# A nanobody against the lasso peptide biosynthesis PqqD family chaperone

The nanobody covered a patch of β-strands and their adjoining loops, together with parts of the neighbouring helices, on a bacterial PqqD family chaperone of lasso peptide biosynthesis. This surface combined exposed backbone with aromatic, aliphatic and charged side chains.

Target sequence: MTRKLAIYQASNVVAVKDQVSSDLEGESVILHLKSGTYYGLNDVGASIWNLIQEPKKVSELREAILEEYEVEPEQCEREILELLQQLAAKELIEVKNEAVV

Starting nanobody: EVQLVESGGGVVQPGGSLRLSCAASGFTLSNYYMYWYRQAAGIERELIAAITTRGSRFYVDSVKGRFTISRDNSENTMYLQMNSLRAEDTGLYYCARGEPGPGFLTEMNGAASWGQGTLVTVSS

This is the structural model for those sequences.
């Protein structure tokens, strides 16, 4: 499949194993081991990153962030999906979608 | 013109300490991710520490607990305090300026400007 990666509320996301990360006082730094590239995440991004060290549905991320932060639900969903697209583009997460039969 | 001038290198015995300085001009240091790199002979430069625009600090495992990055915004200067120095810390130390990144995620490998380096030699 050569299409751009689709990420939905029911998608499962998990951080790739070929990385190491550190907490920086509520922010995070990720080293992508294969590329040798360091990435920084702000406090909201770091919160999402910490949740996806184990496989999570996008809907679970949305609910967790809405409980932690005072944000509009539609804005929260949009921003989570935008971050996940950026992480996927940098090969920092795996996205698994269930097939609909 | 962007300039970065490292200083504070020298010869020190194992277990000793040094404090490196990076004087920046031509830009406001606190608006950029700033890095310390080091280069041992025959090896590529390696990132060892970073400070974000918010002031959060990152260290690679080999220096964590021994080195401290900091900055003084009023002097537009970054520092690296190096304690418990080992022979493997010998090398040329560079400060570097990163590029500003987008929103949630910043790619930190895009150092655009480098100093000339300051030499640290750890030997008995």
């Amino acid at each position: 499949m050569t299409r751009k990666l689709a990420i939905y509320q029911a998608s499962n996301v998990v951080a790739v194993k070929d990385q190491v990360s550190s907490d920086l006082e509520g922010e995070s730094v990720i080293l992508h081991l294969k590329s040798g590239t360091y990435y920084g995440l702000n406090d909201v991004g770091a919160s999402i990153w910490n949740l996806i060290q184990e496989p999570k549905k996008v809907s679970e991320l949305r609910e967790a962030i809405l409980e932690e932060y005072e944000v509009e639900p539609e804005q929260c969903e949009r921003e989570i999906l935008e971050l996940l697209q950026q992480l996927a583009a940098k090969e920092l997460i795996e996205v698994k979608n269930e097939a609909v039969v | 013109e962007v300039q970065l001038v490292e200083s504070g290198g020298g010869v020190v015995q194992p277990g000793g300490s040094l404090r490196l300085s990076c004087a920046a001009s031509g830009f406001t240091l606190s608006n950029y991710y700033m890095y310390w790199y080091r280069q041992a002979a025959g090896i590529e430069r390696e990132l060892i520490a970073a400070i974000t625009t918010r002031g959060s600090r990152f260290y690679v495992d080999s220096v964590k607990g021994r080195f401290t990055i900091s900055r003084d915004n009023s002097e537009n200067t970054m520092y690296l305090q190096m304690n418990s120095l080992r022979a493997e810390d010998t090398g040329l130390y560079y400060c570097a300026r990163g590029e500003p990144g987008p929103g949630f995620l910043t790619e930190m490998n895009g150092a655009a400007s480098w100093g000339q380096g300051t030499l640290v030699t750890v030997s008995s």

The structures and every change in binding described here came from computational prediction, and none was measured. Numbering runs sequentially along each chain and follows no antibody scheme.

In the starting model, the binder's CDR3 ran alongside the target, making backbone hydrogen bonds with target Tyr38, Gly40 and Asn42. CDR2 met the target around Leu24 and Glu27, while the binder's framework residues Leu47 and Val60 rested against target Tyr38. Each design was made from, and compared with, the best sequence so far, called the parent.

## CDR3 along the strand edge and helices

E107D, in CDR3, greatly improved predicted binding. The binder's Glu107 had lain against target Thr37 and Tyr39 and formed a salt bridge with Lys90. Aspartate, one methylene shorter, kept Tyr39 and the salt bridge but gave up Thr37. Elsewhere, binder Phe104 gained contact with target Gly45 and Ile48, and binder Arg54 gained a hydrogen bond to the backbone of target Leu24. The shorter side chain may have let the loop settle better while preserving the charge pair. This design became the parent.

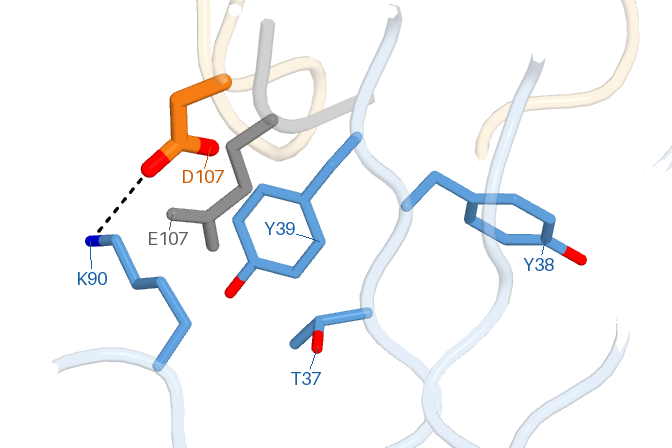
E107D with target Thr37, Tyr38, Tyr39 and Lys90; in the close-ups, the old side chain is gray, the new one orange and the target's residues blue. The close-ups each come from a single predicted structure, whose polar contacts are dashed; the text follows the consensus of the predictions, so the two can differ.

F104S was predicted to be strongly deleterious. Besides its backbone hydrogen bond with target Asn42, this CDR3 phenylalanine had touched a broad patch that included target Val44, Gly45, Ile48, Glu79 and Leu83. With serine, the nanobody could not be placed reliably on the target. In this parent, the loop apparently depended on the ring to hold its position, and Phe104 was retained.

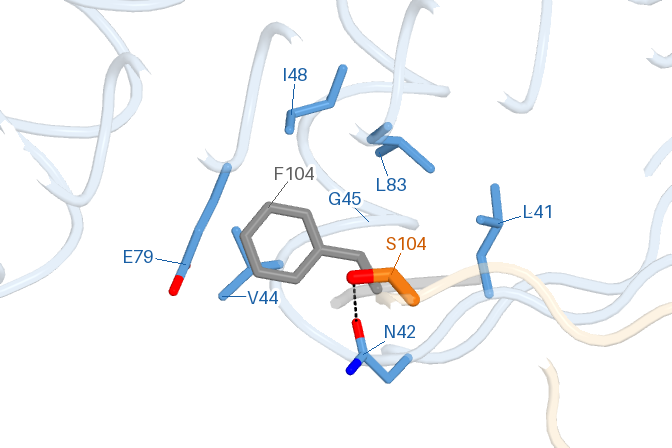
F104S with target Asn42, Val44, Gly45, Ile48, Glu79 and Leu83.

With P102S, also in CDR3, predicted binding was improved. The proline had only grazed target Glu82, and the serine made similarly slight contact with Glu82 and Gln86. Small packing changes in CDR2 offered no clear explanation either. Proline restricts the backbone, so its removal may have allowed a more favorable loop conformation. The substitution was carried forward, making the parent E107D+P102S.

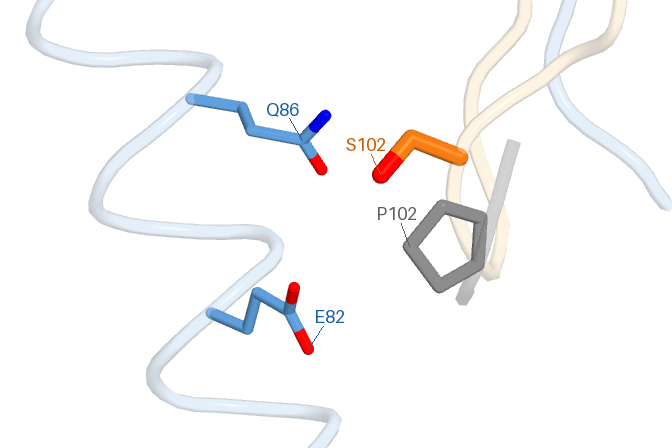
P102S beside target Glu82 and Gln86.

L105I left predicted binding essentially unchanged. The binder's leucine had occupied a largely hydrophobic site formed by target Tyr39, Leu41, Leu83 and Leu87. Isoleucine kept most of this site, exchanging Leu87 for Gln86 and Lys90. Binder Gly103 gained a backbone hydrogen bond to target Asn42, while binder Phe104 lost some of its packing. The gains and losses seemed to cancel, and the parent kept leucine.

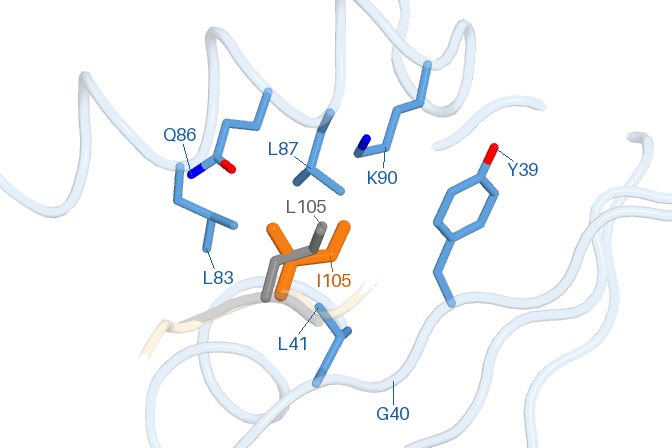
L105I among target Tyr39, Leu41, Leu83, Gln86, Leu87 and Lys90.

At the next CDR3 position, T106I sharply reduced predicted binding. The threonine had paired its backbone with that of target Gly40. Isoleucine preserved this hydrogen bond and added packing against the glycine, but binder Phe104 lost target Ile48, binder Leu105 traded target Leu83 for Gln86, and binder Arg54 lost its bond to target Leu24. A larger, nonpolar side chain may have fitted poorly where the two backbones ran so close together.

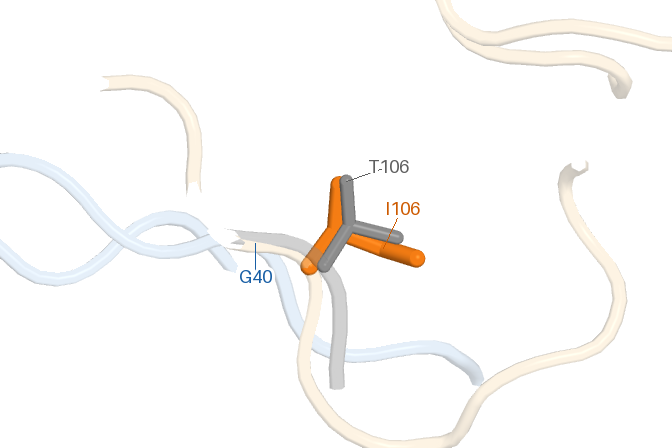
T106I next to target Gly40.

The design carrying D107G was also far worse than the parent in predicted binding. Glycine removed the side chain that had rested on target Tyr39 and paired with Lys90, and the model gave no dependable arrangement of the complex. Loss of the salt bridge was a likely cause, although lost packing and a more flexible backbone could have contributed. Asp107 stayed.

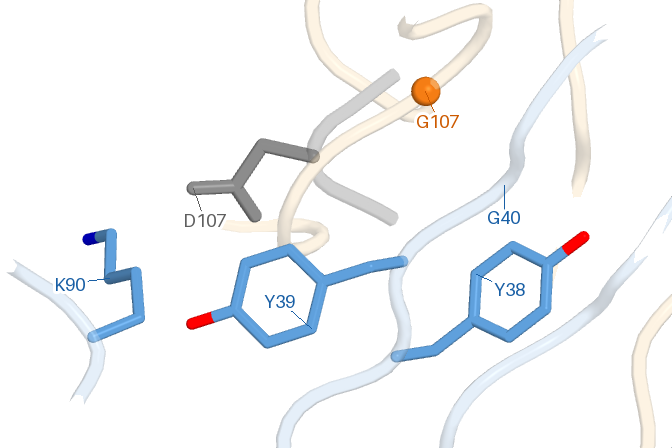
D107G with target Tyr38, Tyr39, Gly40 and Lys90.

## CDR2 and the neighbouring strand edge

R57T, in CDR2, was predicted to be deleterious. Both arginine and threonine made only glancing contact with target Leu24, and nothing else at the interface changed, so the contacts did not explain the loss. Threonine branches close to the backbone and might have affected the shape of CDR2 itself.

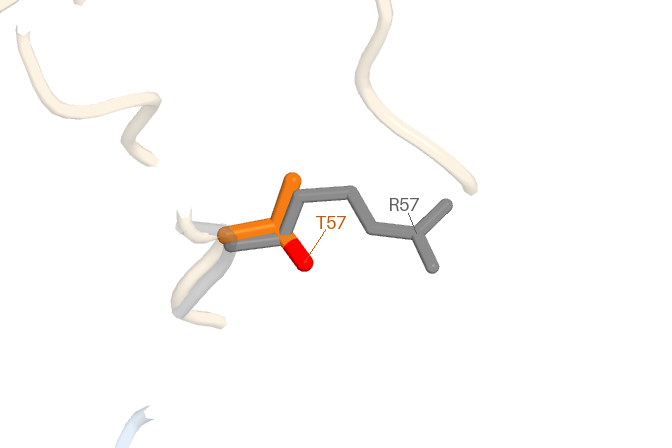
R57T, with no target residue close enough to be drawn.

At the same position, R57M was neutral for predicted binding. Methionine brushed target Leu24 as lightly as arginine had. Because it is long and flexible but uncharged, the result suggested that the positive charge at binder position 57 mattered little. The parent was kept.

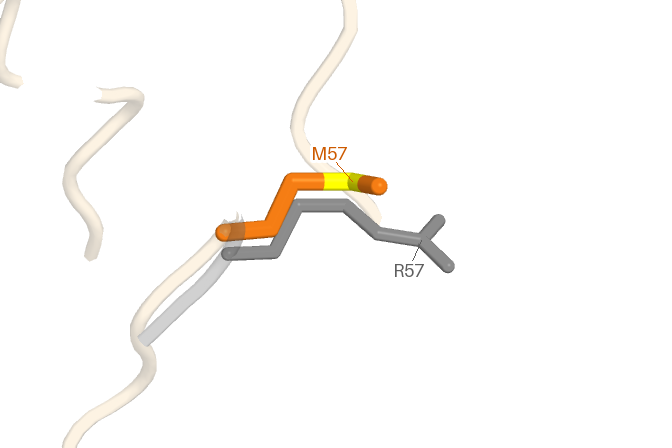
R57M, shown without target residues because none lies near enough.

Back in CDR3, T106L caused a large drop in predicted binding. Whereas the threonine had made a backbone hydrogen bond with target Gly40, the leucine design yielded no trustworthy placement from which to read contacts. Leucine and isoleucine branch differently, yet both are larger than threonine and lack its hydroxyl. Either the added bulk or the lost polarity could have been responsible.

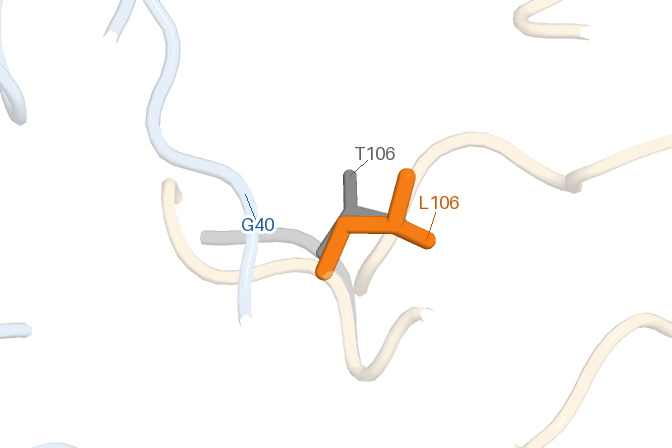
T106L beside target Gly40.

Predicted binding was greatly reduced by S56K in CDR2. The serine had sat against target Leu24, hydrogen bonding to its backbone and to Glu27. Lysine touched Leu24, Glu25 and Glu27 and formed a salt bridge with Glu25, but the serine's hydrogen bonds were gone. Binder Arg54 also lost its bonds to the backbone of target Leu24 and Glu25. The new charge pair apparently could not compensate for a closely fitted polar network.

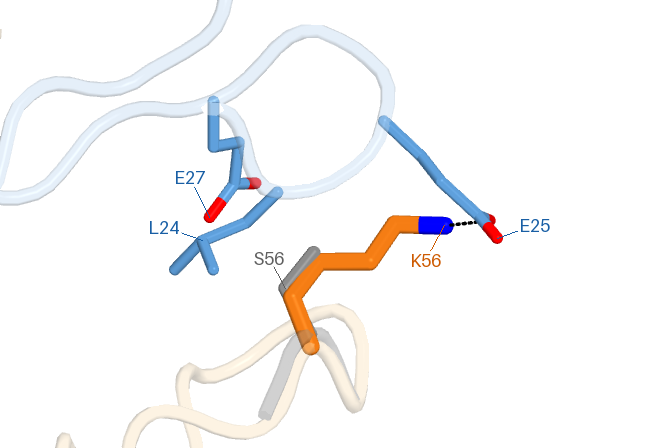
S56K with target Leu24, Glu25 and Glu27.

T52V, in the same loop, was predicted to be highly deleterious. Valine has nearly the shape of threonine, with a methyl in place of the hydroxyl, and the hydrogen bond to target Glu27 gave way to marginal contact. Binder Arg54 lost its bonds to the backbone of target Leu24 and Glu25 and gained a salt bridge with target Asp43. The hydroxyl therefore seemed to help organize CDR2 around Glu27.

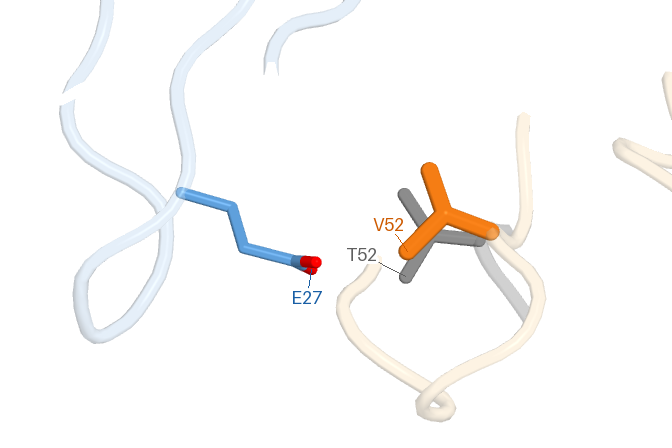
T52V facing target Glu27.

R54H made no appreciable difference to predicted binding. The CDR2 arginine had bonded to the backbone of target Leu24 and Glu25 and formed a salt bridge with Glu27. Histidine gave up these interactions, but still lay against Glu27 and made a hydrogen bond to it, while CDR3 packing shifted somewhat. A polar contact with Glu27 may have been enough here, which also argued against blaming the earlier losses on Arg54's bonds alone. Arginine remained in the parent.

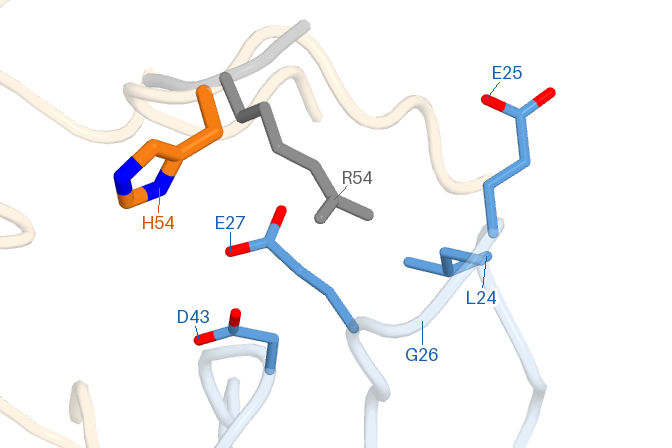
R54H with target Leu24, Glu25, Gly26, Glu27 and Asp43.

R57Q was likewise predicted to be neutral, and was not carried forward. Glutamine, like arginine, stayed at the fringe of target Leu24. This binder position had thus accepted charged, polar and nonpolar side chains that were long and flexible, consistent with threonine's shape having been the difficulty.

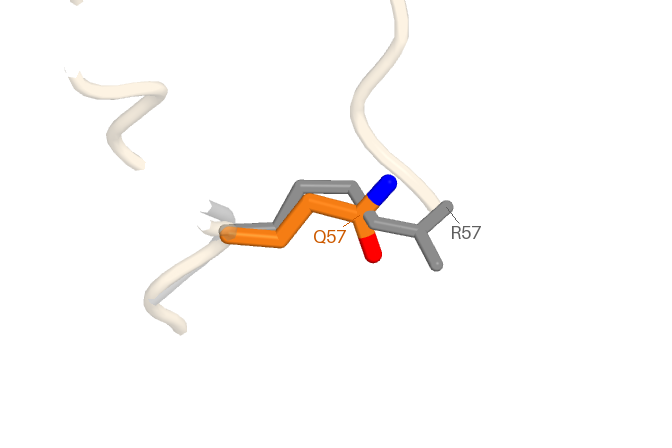
R57Q, with no target residue within drawing distance.

## The three CDRs across the binding surface

F104S, now made in the E107D+P102S parent, improved predicted binding. Serine gave up most of the ring's packing but kept contact with target Leu83 and the backbone pairing with Asn42. It added a further hydrogen bond to Asn42, and binder Ser102 gained one to target Gln86.

The same substitution had been strongly unfavorable in a parent that differed only by having Pro102, so its effect depended on that neighbour. Plausibly, the loop without proline could adopt a hydrogen-bonded arrangement that made the ring dispensable. E107D+P102S+F104S became the parent.

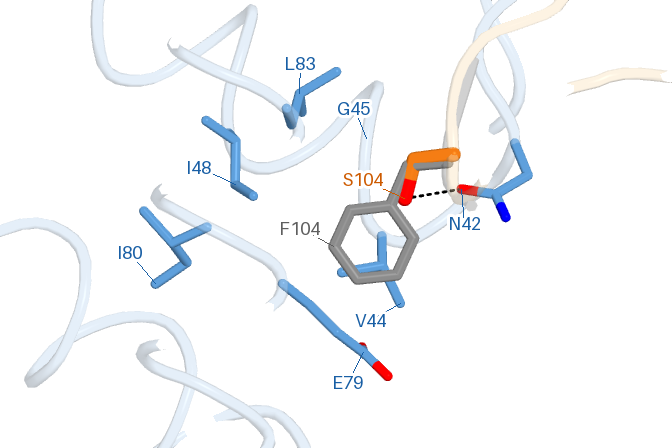
F104S with target Asn42, Val44, Gly45, Ile48, Glu79, Ile80 and Leu83.

M108F, further along CDR3, reduced predicted binding by a wide margin. Like methionine, phenylalanine contacted target Val29, Tyr38, Tyr39 and Gly40 and kept the backbone pairing with Tyr38. The differences lay elsewhere: despite some new packing, binder Ser56 and Phe58 lost their packing against target Leu24 and Ser22, respectively, and binder Ser102 lost its backbone bond to target Gln86. The rigid ring may have shifted the loops where flexible methionine could conform to the surface.

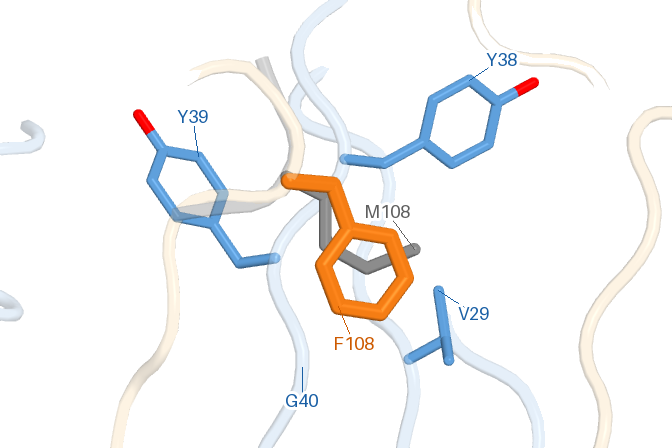
M108F against target Val29, Tyr38, Tyr39 and Gly40.

In CDR1, Y33S was predicted to be severely deleterious. The binder's tyrosine had rested against target Gly40, and with serine the model found no convincing binding position. Glycine leaves the backbone exposed, and a large ring can cover such a surface where serine probably cannot reach. The tyrosine may also have supported CDR3, although its target contacts could not establish that.

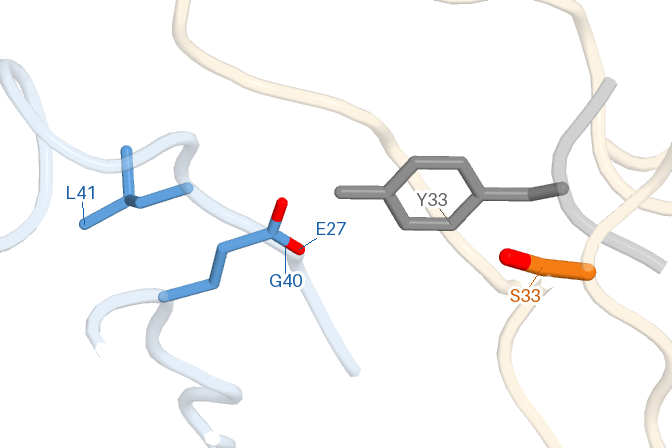
Y33S with target Glu27, Gly40 and Leu41.

With T52A in CDR2, predicted binding fell far below that of the parent. Alanine scarcely reached target Glu27 and could not replace the threonine's hydrogen bond. Binder Arg54 switched its salt bridge from target Glu27 to Asp43 and lost its bond to the Glu25 backbone. Since valine and alanine differ in size but both lack the hydroxyl, its loss was the simplest shared explanation.

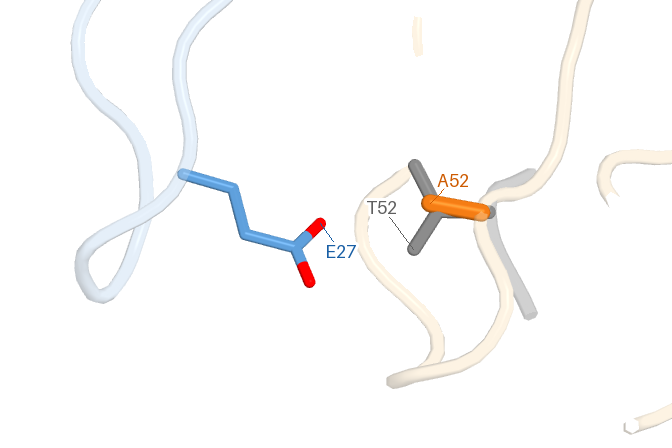
T52A near target Glu27.

## The interface as a whole

The best design overall was E107D+P102S+F104S, whose predicted binding was greatly improved over the start and whose interface was modelled with confidence.

Final nanobody: EVQLVESGGGVVQPGGSLRLSCAASGFTLSNYYMYWYRQAAGIERELIAAITTRGSRFYVDSVKGRFTISRDNSENTMYLQMNSLRAEDTGLYYCARGEPGSGSLTDMNGAASWGQGTLVTVSS

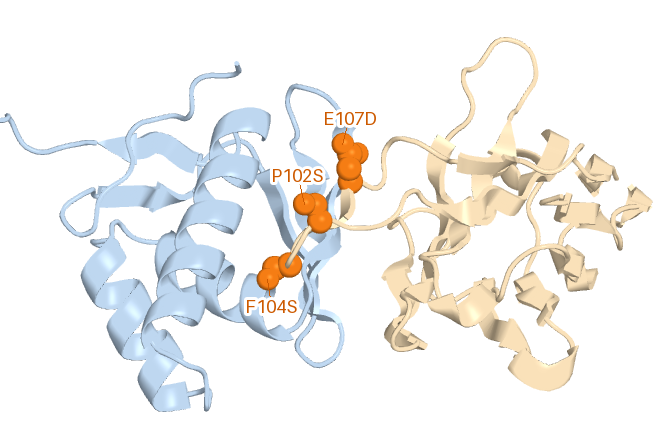
The whole final complex, with the target pale blue, the binder pale orange and the side chains changed by E107D+P102S+F104S as orange spheres.

On this target, the predictions favored a CDR3 whose backbone at binder positions 104, 106 and 108 paired with target Asn42, Gly40 and Tyr38. Along that stretch they favored leucine or isoleucine at 105 for the hydrophobic site, small polar threonine at 106, and flexible methionine at 108. Position 107 called for an acid facing target Lys90, with aspartate well ahead of glutamate. Serine was preferred to proline at 102, and to phenylalanine at 104 only once Ser102 was present.

Outside CDR3, the predictions favored the ring of binder Tyr33 against target Gly40, and the small hydroxyl side chains of binder Thr52 and Ser56 directed at target Glu27. Binder position 54 accepted arginine or histidine, and 57 accepted several long, flexible side chains. The models disfavored threonine at 57, removing the hydroxyl at 52 or the ring at 33, lysine at 56, larger aliphatic residues at 106, glycine at 107 and phenylalanine at 108, even where such a substitution added a contact or a salt bridge.